Designing a minibinder against an ATPase

Target ATPase sequence: MAKADLIAEPGTHEIIMTRTFNAPRDLLFKAMTDPDLVPQWWGQRANSTTVARLEARDGGSWRFVQNDAHGNEFGFHGVYHSVSLDKIIDTFEWEGLPGHVILETMTLEETENGQTTLTVSSVFQSVVDRDGMLMSGMEGGSNESYDRLDELLEKMYASKA

Starting binder sequence: MTYKEVKKEVKEKLKEYIEENGEDTDNLEEKVEFLAIQILYKEYFNGEFEDFDDAFDIAYEEQ

Modelled complex:
Amino acid sequence: MAKADLIAEPGTHEIIMTRTFNAPRDLLFKAMTDPDLVPQWWGQRANSTTVARLEARDGGSWRFVQNDAHGNEFGFHGVYHSVSLDKIIDTFEWEGLPGHVILETMTLEETENGQTTLTVSSVFQSVVDRDGMLMSGMEGGSNESYDRLDELLEKMYASKA
Amino acid sequence: MTYKEVKKEVKEKLKEYIEENGEDTDNLEEKVEFLAIQILYKEYFNGEFEDFDDAFDIAYEEQ
């Protein structure tokens, strides 16, 4: 299985993560935009995710709520600038850091063997914002979510067979 | 803890650490923001810290 690659040049306010999934693009897109599927992969394994809102379309909005094993609640929300099969542009805000908004560009590119490469470009409002998240353990948390996404896609793909 | 509360605590601890170690710190406010953001995200990704002093020590040593 491919592991996510992370690029974060010192002094920039961007993080780029790239990972290839063993699924066609329409299946990955569905897993990212379907309110019944997002809770099955979005977030670390120890947390549960609830979709409060998911309007995956141009001008739509989204809000996910996570609960950890200790009963702490974490809210996240954003708005979609554009949504298409090959590219989603949205904003991301953790409600624990109000006013710290990330611009996400998610690109889905199908490869020759029926796999799909996801590239997520996250643009922060400042280098400080980017560095704070980068040094926090976000890579490990993101890779755990992507591992859960792999598992979900495997089940979805097998059921189509 | 809220972001505002964490920033306040980070600033107080950071001044104490700097005085004890004899280091100059240009950009104190920027360093306060960096550590506060890092600590809050660490709590989210790695779970709640036992207390703030431990959270600060871990974050400060990683820079």

All structures here are modeled, and the effects on binding are estimates that no experiment has tested.

1. Problem: E62K reverses a charge in helix 3 of the binder. How does this design compare with the starting one? Solution: It comes out behind in the prediction. Glu62 only grazes the target's Met135, whereas Lys62 hydrogen-bonds to that residue's backbone, and binder Gln38 gains contact with target Ser136. These added contacts do not explain the decline. The starting design is kept.

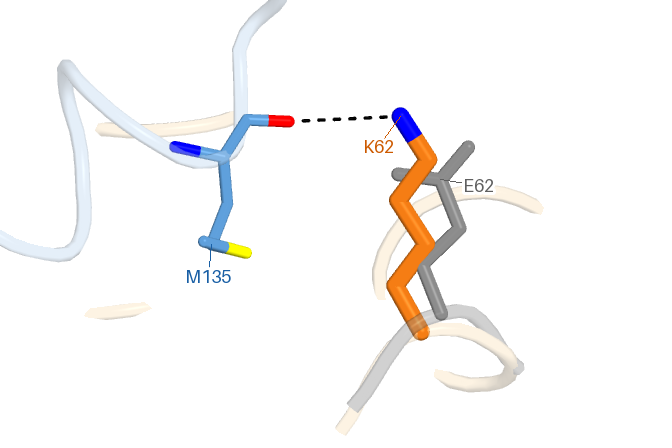
E62K beside target Met135, with the old side chain in gray, the new one in orange and the target in blue. Each close-up shows one of several predicted models, with close polar atoms joined by dashes; the discussion ignores those that don't recur across predictions.

2. Problem: Y41W puts a larger aromatic side chain in helix 2. What happens to predicted binding? Solution: Computed binding goes up. Tyr41 lies against the target's Trp94, Leu97, Met133 and Ser136; Trp41 keeps these partners and also reaches Phe76 and Phe92. The broader indole ring probably fills this largely hydrophobic pocket more completely. Y41W is carried forward in the best design so far.

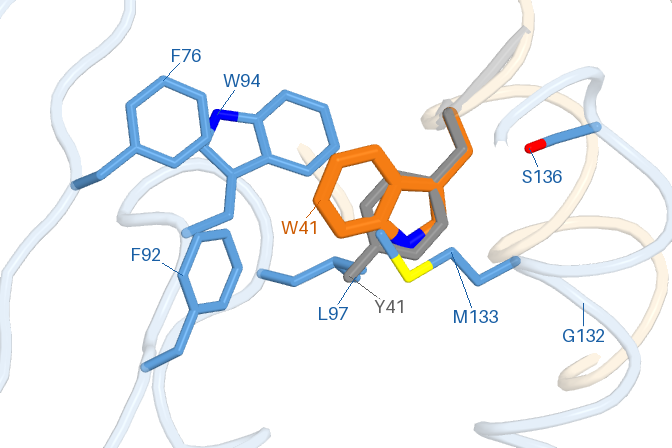
Y41W among target Phe76, Phe92, Trp94, Leu97, Met133 and Ser136.

3. Problem: K11E+Y17K+W41Y+A59S alters all three helices. How does it fare against the best design so far? Solution: It is a poorer predicted binder and is set aside. Binder positions 11, 17 and 59 have no lasting contact with the target before or after. Returning to Tyr41 gives up the target's Phe76 and Phe92, and binder Glu48 loses its hydrogen bond to target Asn72. A less fully occupied pocket may contribute, but the other mutations could also matter through the binder's fold.

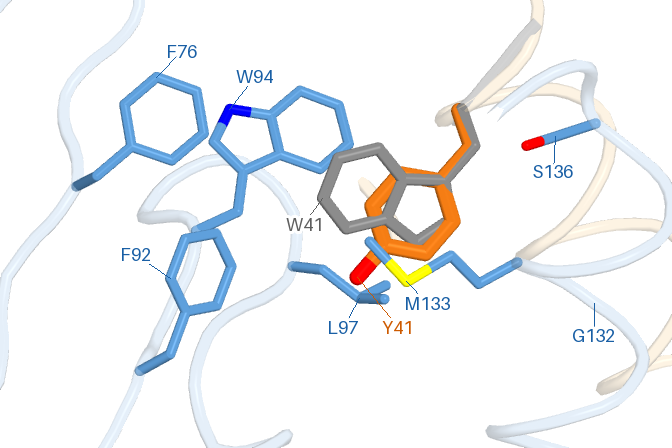
W41Y with target Phe76, Phe92, Trp94, Leu97, Met133 and Ser136.

4. Problem: What follows from E30N+E33D+L40F+E48D, in helix 2 and the loop after it? Solution: The design is predicted to bind worse and is dropped. Positions 30 and 33 stay near target Val128. Leu40 touches the target's Trp94, while Phe40 extends to Gly96 and Leu97 as well. The shorter Asp48 lacks the hydrogen bond to target Asn72, and binder Tyr3, Ile37 and Gln38 lose their respective links to target His100, Leu97 and the Met135 backbone. The bulky ring may displace its neighbors, though no mutation is isolated here.

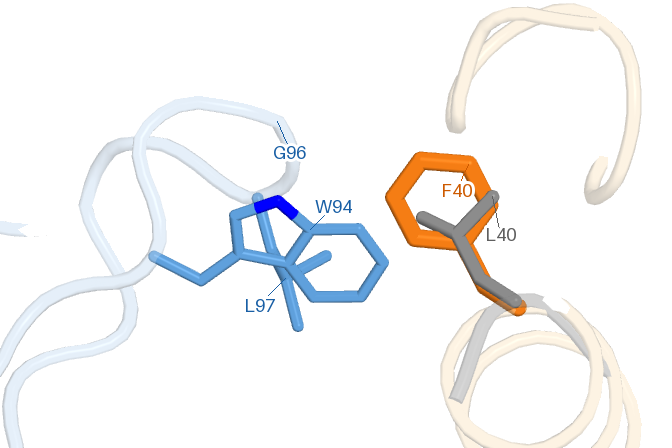
L40F next to target Trp94, Gly96 and Leu97.

5. Problem: E43K exchanges an acidic residue for a basic one late in helix 2. What is the effect? Solution: Predicted binding is about the same. Glu43 has no regular partner, and Lys43 merely brushes the target's Asn72 and Phe74, while binder Tyr44 loses touch with target Trp94. Position 43 seems peripheral enough to accept either charge. The mutation is not adopted here.

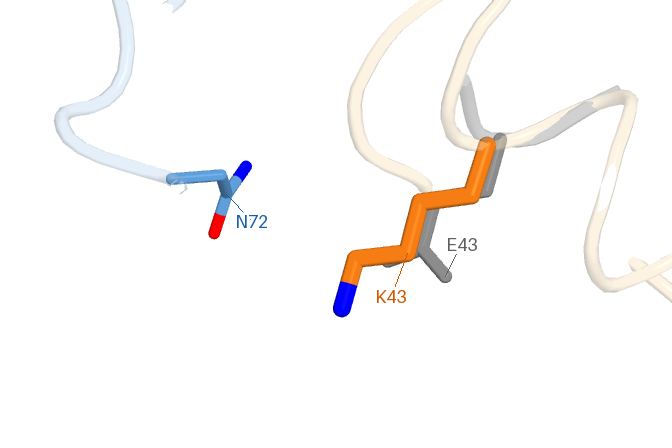
E43K near target Asn72.

6. Problem: E62K is now made in the design carrying Trp41. How does it do in this setting? Solution: It comes out level in the prediction. Both Glu62 and Lys62 only skim target Met135. Binder Gln38 gains contact with target Ser136 but loses its hydrogen bond to the Met135 backbone, possibly an even trade. Lysine shows no advantage in either setting, and Glu62 stays.

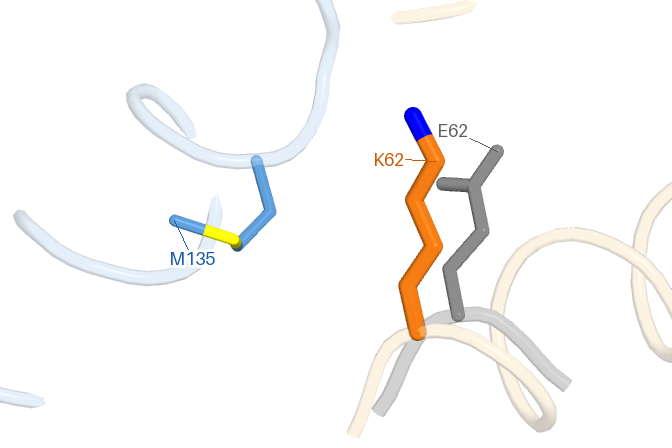
E62K alongside target Met135.

7. Problem: L40I moves the branch point of a hydrophobic side chain in helix 2. How does the prediction respond? Solution: Computed binding hardly moves. Ile40 rests on the target's Trp94 as Leu40 does, suggesting that either aliphatic shape suits this spot. Binder Tyr3 loses target His100, and binder Glu48 its hydrogen bond to target Asn72, without evident cost. Leu40 is retained.

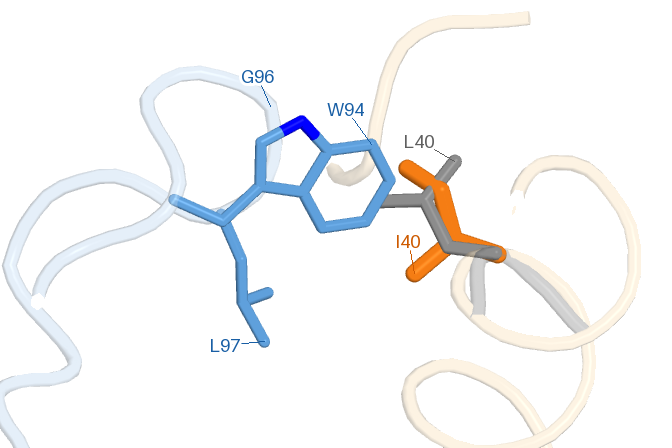
L40I with target Trp94, Gly96 and Leu97.

8. Problem: How does E30M+I37M+K42Q+E48P, spanning helix 2 and the following loop, compare with the best design so far? Solution: It falls behind in the prediction and is not kept. Met30 and Gln42 preserve the contacts with target Val128 and Ser136. Ile37 sits against the target's Leu97, Asp129 and Gly132; Met37 keeps only Asp129 and adds His100, which binder Tyr3 loses. Pro48 trades the hydrogen bond to target Asn72 for contact with His70. Losing isoleucine's compact fit is a plausible cause, but the effects cannot be separated.

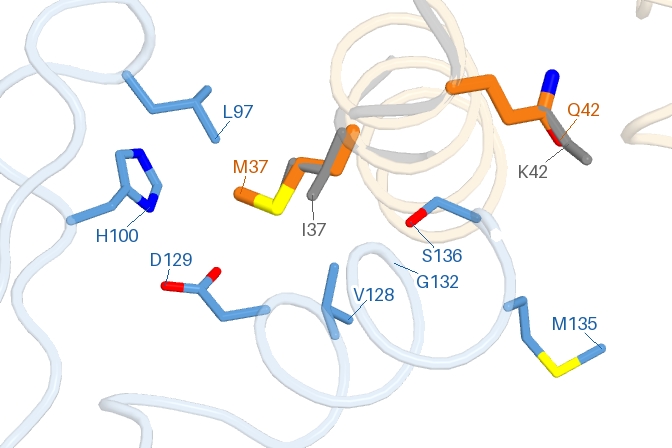
I37M+K42Q with target Leu97, His100, Asp129, Gly132 and Ser136.

9. Problem: E30D shortens an acidic side chain early in helix 2. What is the result? Solution: The design is predicted to bind about equally well. Asp30 meets the target's Val128 just as Glu30 does, so the extra methylene group appears unimportant to this contact. Glu30 remains.

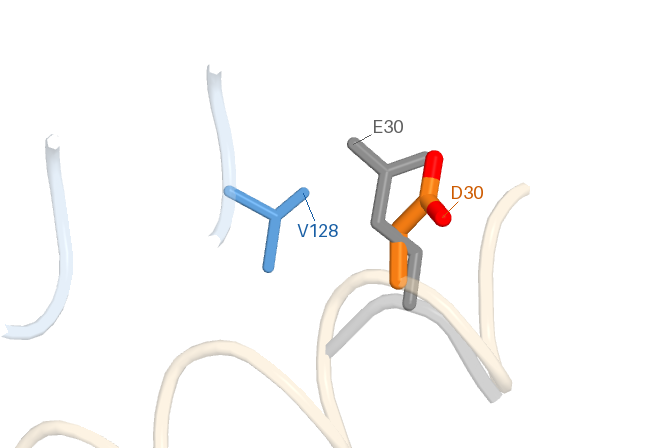
E30D beside target Val128.

10. Problem: E30D+F34V+Q38M+L40Y lies wholly within helix 2. How does it fare? Solution: Computed binding goes down, and the design is discarded. Phe34 covers the target's Asp131, Gly132 and Met135, whereas Val34 touches only Val128. Met38 stays against target Gly132 and Met135 but cannot donate glutamine's hydrogen bond. Tyr40 gains a hydrogen bond to the target's Gly96 backbone and touches Leu97, which binder Ile37 and Trp41 both lose. Since E30D alone is neutral, the lost ring at 34 and crowding at 40 are reasonable suspects.

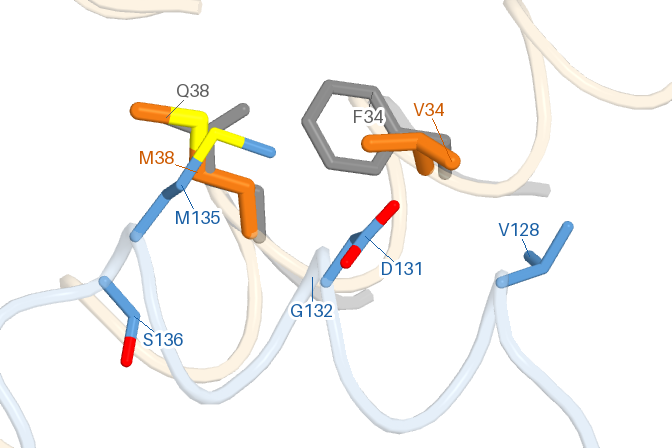
F34V+Q38M facing target Val128, Asp131, Gly132, Met135 and Ser136.

11. Problem: Y44V replaces an aromatic residue in helix 2 with a small branched one. What does the prediction show? Solution: There is little change in computed binding. Tyr44 hydrogen-bonds to the target's Gln66 and lies against Phe74, Phe76 and Trp94; Val44 keeps only Phe74 and Trp94. Binder Ile37 gains target Val128, and target Ser136 passes from binder Trp41 to Gln38. A small hydrophobic group apparently suffices, perhaps helped by these adjustments. The best design so far is unchanged.

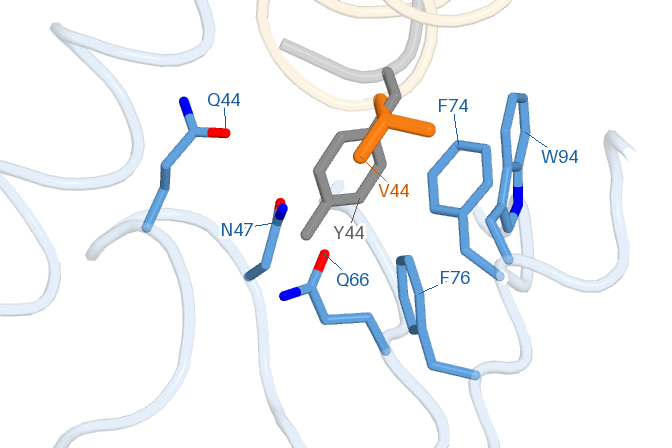
Y44V among target Gln66, Phe74, Phe76 and Trp94.

12. Problem: What does E33D+L40A+F45A+E62I, in helices 2 and 3, do to the design? Solution: It makes a far poorer predicted binder and is left behind. Phe45 nestles against the target's Met133, Ser136, Gly137, Met138 and Gly141, and its backbone hydrogen-bonds to target Gln44. Ala45 retains only a faint touch on Gln44, and the hydrogen bonds from binder Gln38 and Glu48 also vanish. Ala40 still meets target Trp94, Asp33 still grazes Val128, and Ile62 settles against Met135. Removal of the Phe45 ring is the likeliest cause, although it is not tested alone.

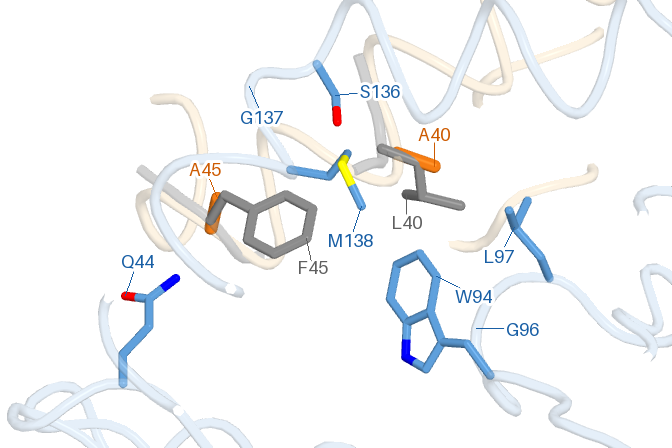
F45A+L40A with target Gln44, Trp94, Leu97, Ser136, Gly137 and Met138.

13. Problem: How does helix 2 respond to F34N+W41V+K42Q+Y44M? Solution: The design is predicted to bind much worse and is abandoned. It cannot be placed reliably on the target, so its new contacts are unknown. Beforehand, binder Phe34 covers target Gly132 and Met135, Trp41 and Tyr44 engage the target's aromatic cluster around Trp94, and Lys42 touches target Ser136. Removing these rings together probably strips away too much complementary hydrophobic surface.

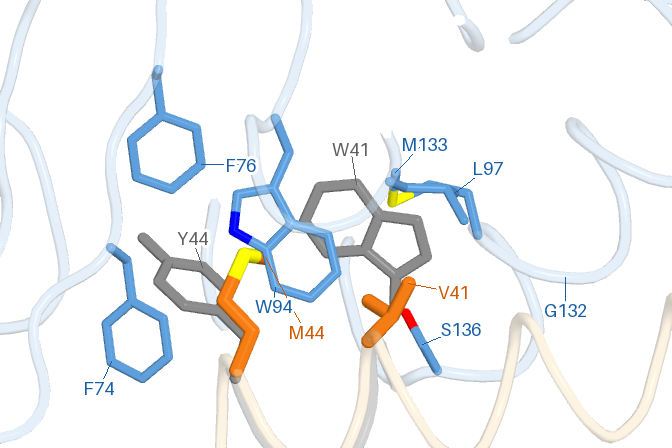
W41V+Y44M with target Phe74, Phe76, Trp94, Leu97 and Met133.

14. Problem: E19K+T25D+Q38M+W41Y changes helix 1, helix 2 and the loop between them. Where does it land? Solution: It roughly ties with the best design so far in the prediction and is not adopted. Positions 19 and 25 form no persistent contacts. Met38 loses the hydrogen bond to target Met135, and Tyr41 again gives up target Phe76 and Phe92. The contacts do not explain the tie. Because tryptophan is favored when position 41 changes alone, the other mutations may be compensating.

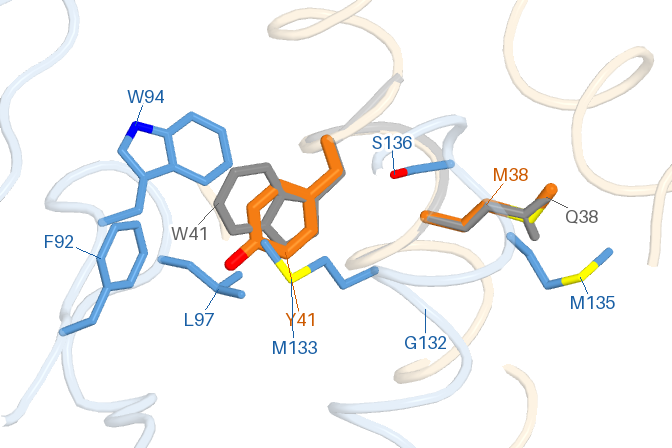
W41Y+Q38M with target Phe92, Trp94, Leu97, Gly132, Met133 and Met135.

15. Problem: F45Y adds a hydroxyl group to a ring near the end of helix 2. What follows? Solution: Predicted binding holds steady. Tyr45 keeps the backbone hydrogen bond to target Gln44 and still lies along Ser136, Gly137, Met138 and Gly141, losing only Met133. The site seems to accept either flat ring. Phe45 stays in place.

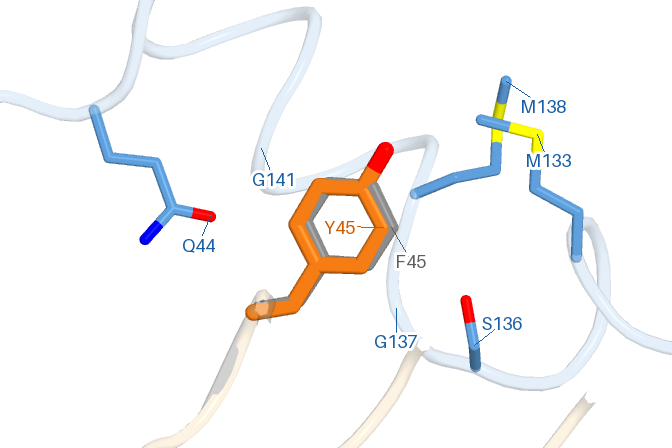
F45Y beside target Gln44, Met133, Ser136, Gly137, Met138 and Gly141.

16. Problem: What is the outcome of Y3Q+I37W+K42L+N46L, in helices 1 and 2? Solution: Computed binding drops sharply, and the design is rejected. In the best design so far, Tyr3 touches target Leu97 and His100, Ile37 fits against target Leu97, Asp129 and Gly132, and Lys42 and Asn46 lie by target Ser136. The modeled placement of the variant is too uncertain to assign contacts. Tryptophan may be too large for position 37, but losing Tyr3 or adding the leucines could also contribute.

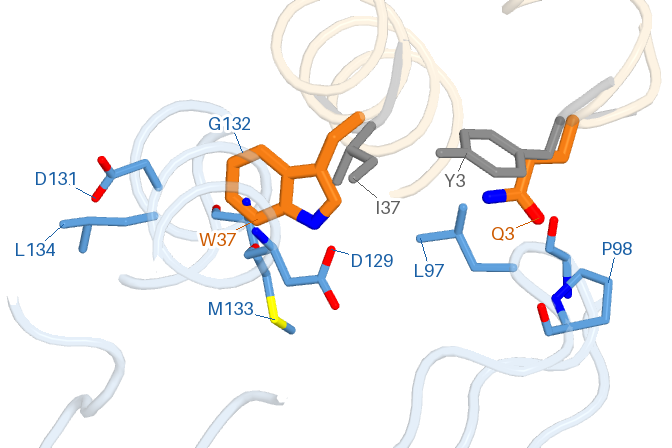
I37W+Y3Q laid onto the earlier design's pose, with target Gly96, Leu97, Pro98, Asp129, Gly132 and Met133.

17. Problem: E43K+Y44V+N46K+E48P alters the end of helix 2 and the adjoining loop. How does it compare? Solution: It comes out ahead in the prediction and becomes the best design so far. Lys43 now brushes target Phe74, and Lys46 skims Gly137 as well as Ser136. Val44 keeps target Phe74 and Trp94 while giving up Gln66 and Phe76. Pro48 rests on target His70 in place of Glu48's hydrogen bond to Asn72. Binder Ile37 gains target Val128, and Gln38 takes over target Ser136 from Trp41 but loses its hydrogen bond. E43K and Y44V are each neutral alone, and E48P also appears in a poorer predicted binder, so the gain belongs to the combination. A stiffer loop and less negative charge facing an acidic target may both help.

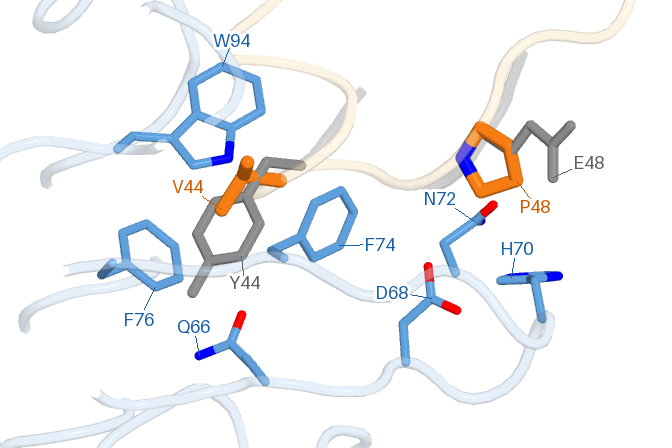
Y44V+E48P with target Gln66, His70, Asn72, Phe74, Phe76 and Trp94.

18. Problem: F45L swaps an aromatic side chain for an aliphatic one in helix 2 of this new design. What happens? Solution: The variant is predicted to bind worse, so Phe45 is kept. Leu45 preserves the backbone hydrogen bond to target Gln44 and the contacts with Ser136, Gly137 and Met138, but loses Met133. Tyrosine loses Met133 without penalty in the earlier design, so the likelier explanation is that a flat ring fits this glycine-containing surface more closely.

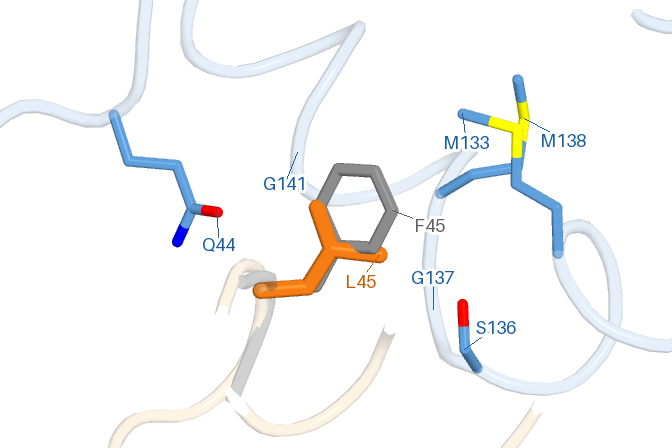
F45L next to target Gln44, Met133, Ser136, Gly137 and Met138.

19. Problem: I58E introduces a charge into helix 3. How does the design fare? Solution: It is an essentially equal predicted binder. Neither Ile58 nor Glu58 makes sustained contact with the target, which probably explains the tolerance. Binder Gln38 regains its hydrogen bond to the target's Met135 backbone without clear benefit. The mutation is not carried forward.

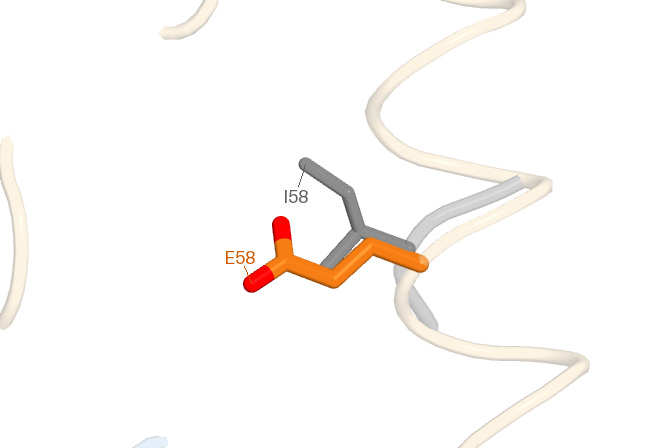
I58E, with no target residue close enough to be drawn.

The best design overall is design 17, which carries Y41W+E43K+Y44V+N46K+E48P. It is predicted to bind far better than the starting design, and its interface is modeled with confidence.

Final binder sequence: MTYKEVKKEVKEKLKEYIEENGEDTDNLEEKVEFLAIQILWKKVFKGPFEDFDDAFDIAYEEQ

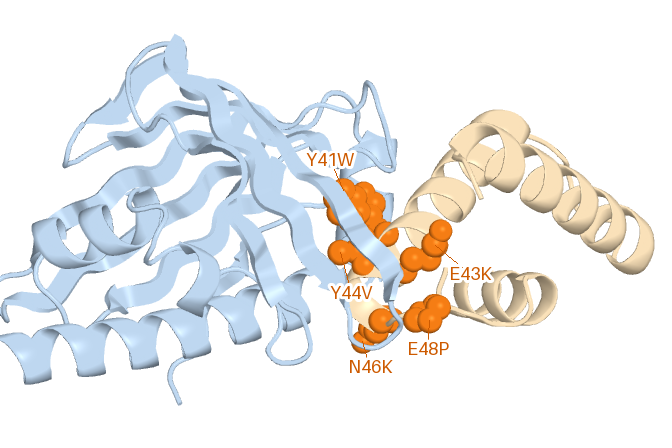
The final complex, with the target in pale blue, the binder in pale orange and the side chains that differ from the start as orange spheres.

The predictions favor a binder that presents a mostly hydrophobic face of helix 2 to this target. The clearest preferences are tryptophan at 41, reaching the target's Phe76, Phe92 and Trp94, and a flat aromatic ring at 45, lying along target Ser136 to Met138. Evidence from combined mutations also supports keeping Phe34 and Ile37 over the target helix around Gly132, with Tyr3 beside target Leu97 and His100. Leucine or isoleucine suits position 40, and valine is enough at 44, where it is favored together with Lys43, Lys46 and Pro48.

The predictions disfavor removing the ring at 45 or several interface aromatics at once and, less certainly, placing aromatic rings at 40 or longer side chains at 37. Single mutations at 30, 58 and 62 bring no predicted gain. Individual side-chain hydrogen bonds come and go with little consistent effect, so close hydrophobic fit appears to be the better guide to predicted binding.